# Substitutions in an antibody against a UPF0125 protein

The target is SOFFGTOCOR_0301, a UPF0125 protein from Enterobacterales, and the sequence used here may be just one domain of it. Its site combines a strand, the loop that follows and a helical region rich in hydrophobic side chains. The binder is an antibody Fv, with residues numbered sequentially along each chain. All structures here are computed, and each outcome comes from evaluating a modelled interface, with nothing measured.

Target sequence: MLYMFNIKIAYAIPEKQFLLTINTAEGSTVKEAIIASGILLLRNEINLNINKVGIYNRLAKLTDILQDGDRVEIYRKLLFTPKDFFLKNLKKIKTMK

Starting heavy and light chains: VH: EVQLVESGPSLVKPSQTLSLTCSVTGDSSTSSYLNWIRKFPGNKLEFMGYIYGSGIFYYKPSLKSRISITRDTSKNQYFLQLNSVTAEDTATYYCARKPDVLSINDPLIVYWGQGTSVTVSS VL: DIQMTQTTSSLSASLGDGITISCRASQDIKNLLNWYQQKPDGTVKLLIYYASRLSSGVPSRFSGSGSGTDYSLTISNLEQEDIATYFCQQFVGNLWTFGGGTKLEIK

In the starting model, CDR-H2 lies along the target's strand and loop and reaches target Glu32, Ile35 and Ala36. CDR-H3 meets target Ile35, Leu40 and Leu41, while the light chain touches target Ala36 and Leu42. Each variant is made from the running best and compared with it, beginning with this design.

1. Histidine in place of heavy Phe57, with leucine in place of heavy Asp100, gives a predicted loss. Phe57 rests against target Met4, Asn23 and Thr24 and shares a backbone hydrogen bond with Asn23, while Asp100 touches target Ile35. The variant cannot be placed reliably, so its contacts are unknown. A smaller, more polar ring may cover the strand less well, but either substitution could be responsible.

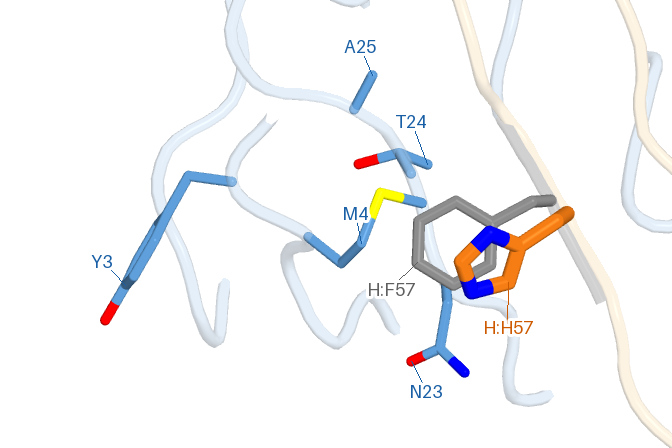
Histidine in place of heavy Phe57 near target Met4, Asn23 and Thr24, with the old side chain gray, the new one orange and target residues blue. Only one of the repeated predictions is pictured each time, with dashes for its possible hydrogen bonds; the text goes by what most predictions agree on, which may be fewer bonds.

2. Threonine in place of heavy Ser54 and isoleucine in place of heavy Phe57 make a poorer predicted binder. Ser54 hydrogen-bonds to target Ser28 and Glu32. Threonine keeps the hydroxyl but adds a methyl group, and isoleucine trades a flat ring for a branched chain. Either might fit badly, though the modelled binding position is too uncertain to tell.

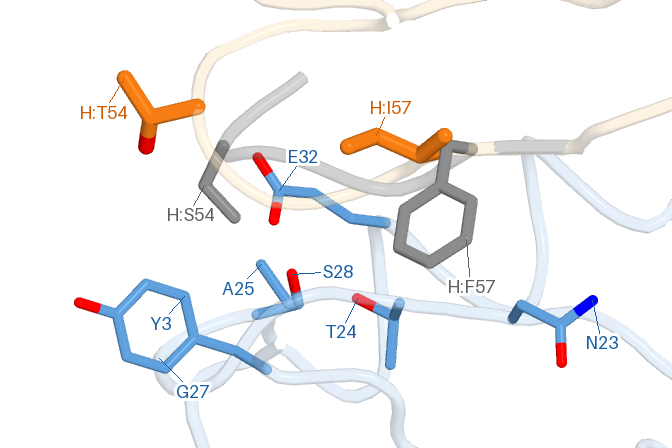
Threonine at heavy 54 and isoleucine at heavy 57, laid onto the earlier design's pose near target Asn23, Thr24, Ser28 and Glu32.

3. Serine in place of heavy Gly55, together with phenylalanine in place of light Asn94, is expected to reduce affinity. Gly55 forms a backbone hydrogen bond with target Ala25, and the Asn94 side chain bonds to the backbone of target Ala36, which a phenyl ring cannot do. No dependable arrangement emerges to show the new contacts, and the starting design remains the running best.

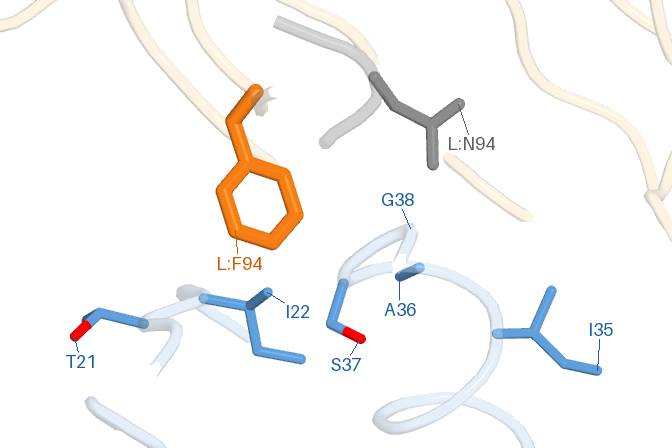
Phenylalanine in place of light Asn94, laid onto the earlier design's pose near target Ile35, Ala36 and Gly38.

4. Serine in place of heavy Asp106 and leucine in place of light Gly93 bring a large predicted gain. Neither residue at heavy 106 contacts the target consistently. Gly93 only grazes target Ala36, Ser37 and Gly38, whereas leucine settles against target Leu20 and Gly38. Meanwhile heavy Val101 leaves target Leu40, and heavy Leu108 leaves target Leu41. The new hydrophobic contact is a plausible cause of the gain, although the substitutions are not tested apart. Both are carried forward.

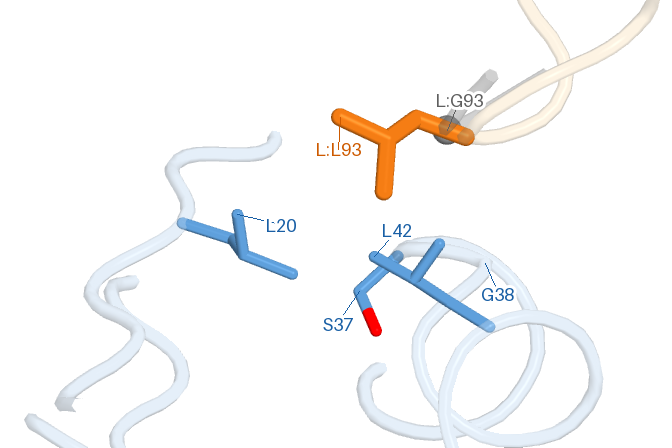
Leucine in place of light Gly93, with target Leu20, Ser37, Gly38 and Leu42.

5. Glutamine in place of heavy Lys98 is expected to enhance affinity. Neither side chain has a lasting contact with the target, so the contacts do not explain the result. Removing a positive charge might suit this lysine-rich target or alter how CDR-H3 sits. This variant becomes the running best.

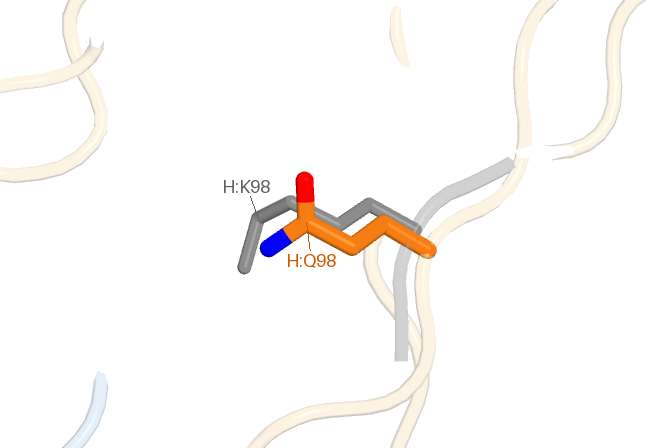
Glutamine in place of heavy Lys98, with no target residue close enough to draw.

6. With glutamate in place of heavy Ser54, the predicted loss is large. Serine hydrogen-bonds to target Glu32 through both its backbone and its hydroxyl, and the variant has no trustworthy docked position. Glutamate would put a longer, negatively charged side chain beside the target's own carboxylate, so repulsion and crowding are likely causes. Ser54 stays.

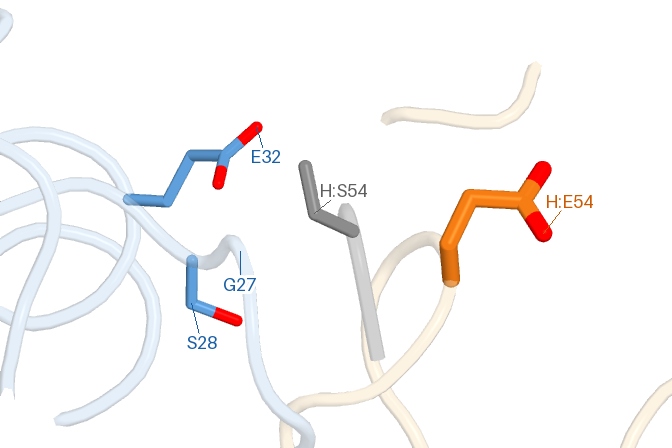
Glutamate in place of heavy Ser54, with target Gly27, Ser28 and Glu32.

7. A variant with serine in place of heavy Gly55 and threonine in place of heavy Val101 is a poorer predicted binder. Serine keeps the backbone bond to target Ala25 and adds hydrogen bonds to target Thr24, Ser28 and the backbone of Ala25 and Glu26. Valine now lies against target Leu41, a contact that the more polar threonine fails to hold here. That lapse may matter, but the pair does not isolate it, and neither substitution is kept.

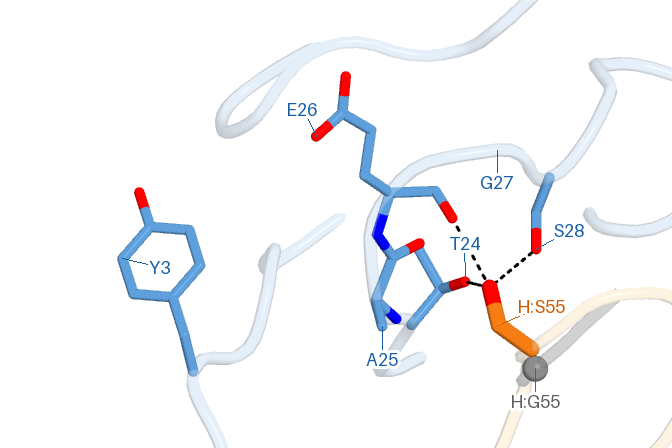
Serine in place of heavy Gly55, with target Thr24, Ala25, Glu26 and Ser28.

8. Serine in place of heavy Gly55, on its own, also gives a predicted loss. It retains the bond to target Ala25, nestles against that residue and adds hydrogen bonds to target Thr24 and Ser28. Yet heavy Val101, though unchanged, loses touch with target Leu41. In this background, making room for serine may shift the binder slightly, so Gly55 stays.

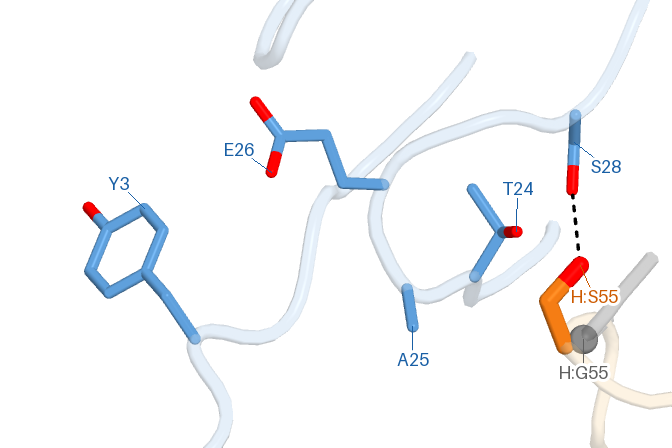
Serine in place of heavy Gly55 beside target Thr24, Ala25 and Ser28.

9. Phenylalanine in place of heavy Tyr33 and leucine in place of light Phe91 yield a better predicted binder. Tyrosine hydrogen-bonds to the backbone of target Ile35, while phenylalanine, lacking the hydroxyl, presses against target Ile35 and Ala36. Light 91 only brushes target Leu41 before and after. A plain ring may suit this nonpolar patch, though the leucine could contribute too. Both substitutions join the running best.

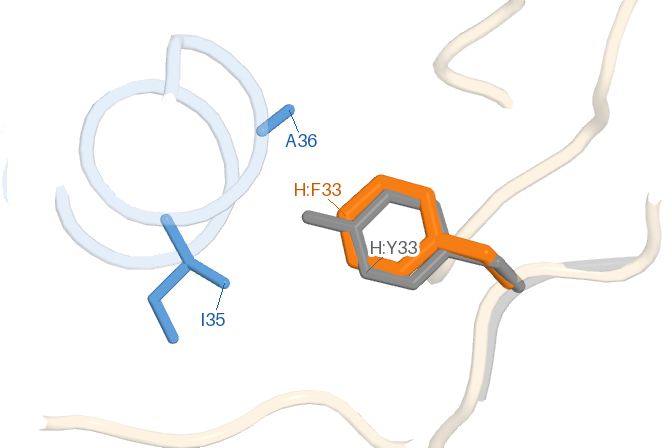
Phenylalanine in place of heavy Tyr33, with target Ile35 and Ala36.

10. Serine in place of heavy Gly55 and phenylalanine in place of light Asn94 leave predicted affinity about the same in this background. Serine makes its extra hydrogen bonds along the target loop. Light 94 gives up bonds to the backbone of target Ile35 and Ala36 for contact with target Gly38 and Leu41. Elsewhere, heavy Ile56 gains target Ala33 and heavy Phe33 loses target Ile35. These exchanges may roughly cancel, and the running best is unchanged.

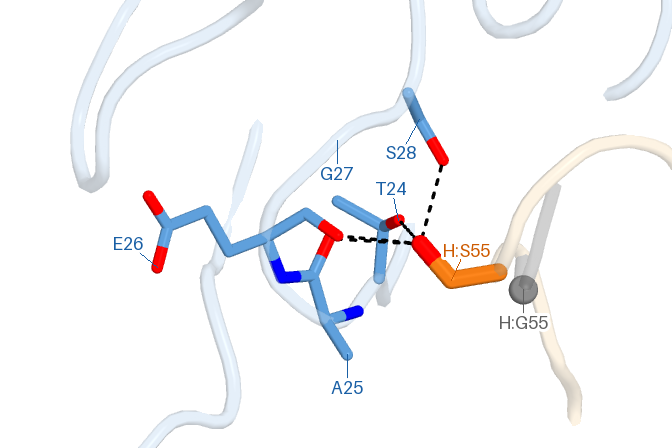
Serine in place of heavy Gly55 along the target segment from Thr24 to Ser28.

11. Alone on the current running best, serine in place of heavy Gly55 produces no clear predicted change. It bonds to target Thr24, Ala25, Glu26 and Ser28, this time with no contact lost elsewhere. A polar group must shed water to form such bonds, which may be why they bring no net benefit. Glycine is retained.

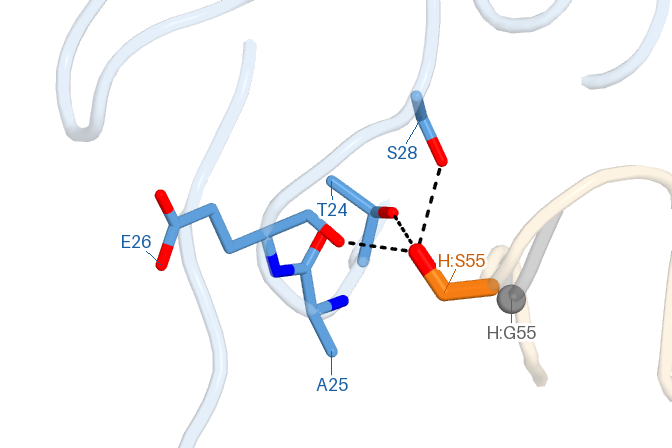
Serine in place of heavy Gly55, with target Thr24, Ala25, Glu26 and Ser28.

12. Threonine in place of heavy Val101, combined with phenylalanine in place of light Asn94, is expected to reduce affinity. Threonine keeps valine's contact with target Leu41. Phenylalanine lies against target Ala36, Gly38 and Leu41, but asparagine's bonds to the target backbone are gone, and heavy Phe33 again loses target Ile35. The ring may be an imperfect replacement, though threonine's share is unknown. Neither is carried forward.

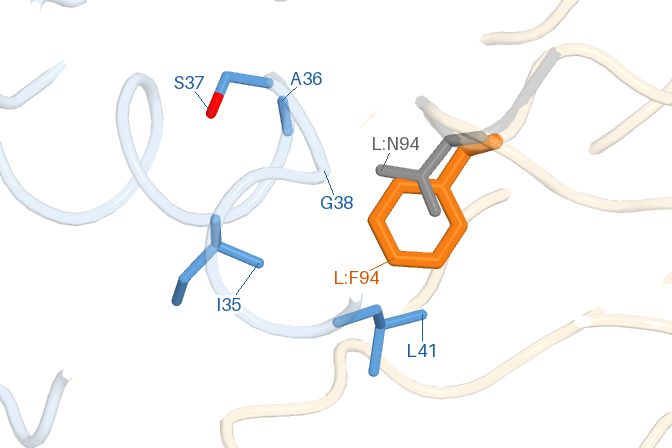
Phenylalanine in place of light Asn94, with target Ile35, Ala36, Gly38 and Leu41.

13. With serine in place of heavy Gly55 and threonine in place of heavy Val101, predicted binding is essentially level. Serine forms the same network with the target loop, and threonine stays against target Leu41. This pair gave a predicted loss in variant 7, where that contact lapsed, which suggests that its effect depends on the surrounding residues. The running best stands.

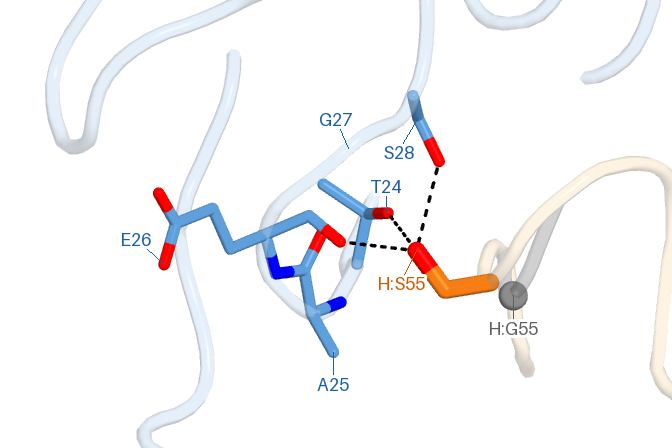
Serine in place of heavy Gly55 next to target Thr24, Ala25, Gly27 and Ser28.

14. Glutamate in place of heavy Pro107 and phenylalanine in place of light Asn94 lead to a predicted loss. Heavy 107 has no regular target contact in either form, although removing proline could loosen CDR-H3. Phenylalanine again swaps bonds to the backbone of target Ile35 and Ala36 for contact with target Gly38 and Leu41, and light Lys30 parts from target Leu42. Either substitution could be at fault, and both are dropped.

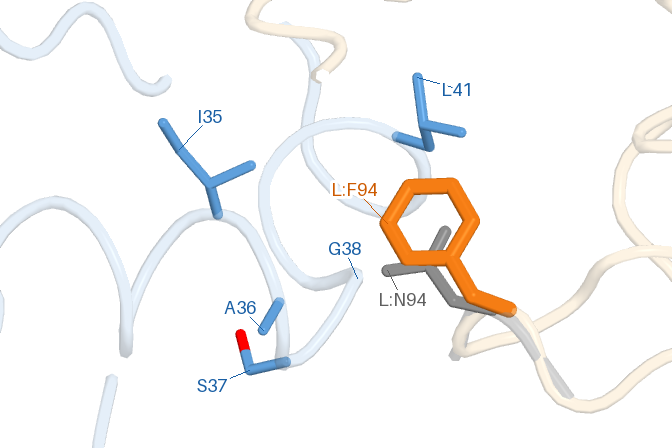
Phenylalanine in place of light Asn94 beside target Ile35, Ala36, Gly38 and Leu41.

15. Serine in place of heavy Gly55, with lysine in place of light Arg53, makes little predicted difference. Serine repeats its bonds to target Thr24, Ala25, Glu26 and Ser28. Light 53 stays positively charged and has no steady partner on the target, consistent with a neutral exchange. Neither substitution is adopted.

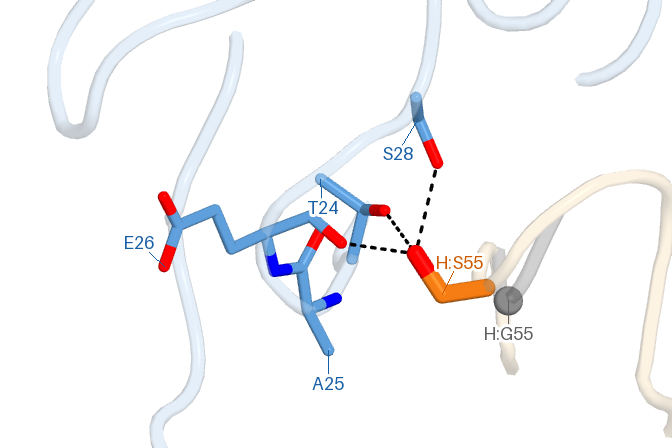
Serine in place of heavy Gly55 near target Thr24, Ala25, Glu26 and Ser28.

The best design overall is variant 9, which carries heavy Phe33, Gln98 and Ser106 and light Leu91 and Leu93. It is a far better predicted binder than the starting design, and its interface is modelled with confidence.

Final heavy and light chains: VH: EVQLVESGPSLVKPSQTLSLTCSVTGDSSTSSFLNWIRKFPGNKLEFMGYIYGSGIFYYKPSLKSRISITRDTSKNQYFLQLNSVTAEDTATYYCARQPDVLSINSPLIVYWGQGTSVTVSS VL: DIQMTQTTSSLSASLGDGITISCRASQDIKNLLNWYQQKPDGTVKLLIYYASRLSSGVPSRFSGSGSGTDYSLTISNLEQEDIATYFCQQLVLNLWTFGGGTKLEIK

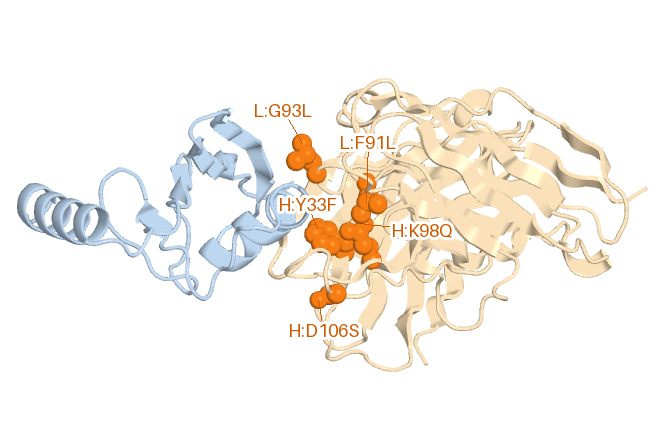
The final complex, with the target pale blue, the binder pale orange and side chains that differ from the start shown as orange spheres.

For this target, the predictions favor a CDR-H2 that fits closely along the strand and loop. That means a small hydrogen-bond donor at heavy 54 for target Ser28 and Glu32, and an aromatic ring at heavy 57 over target Met4, Asn23 and Thr24. Heavy Tyr52 and Ile56 also contact the site, but are never varied. Glycine is enough at heavy 55, where serine's added hydrogen bonds never bring a predicted gain.

Across the rest of the site, the models favor mostly nonpolar side chains: heavy Phe33 on target Ile35 and Ala36, heavy Leu102 on target Ile35, and light Leu93 on target Leu20. Heavy Val101 and light Leu32 and Tyr50 gather around target Leu41, while light Lys30 touches target Leu42. Light 94 appears best left as asparagine, bonding to the backbone of target Ile35 and Ala36. Away from the contacts, neutral glutamine is preferred to lysine at heavy 98.

The clearest thing to avoid, on these predictions, is a negative charge at heavy 54. Replacing heavy Phe57, Val101 or light Asn94 also brings no predicted gain, though those substitutions are only tried in pairs.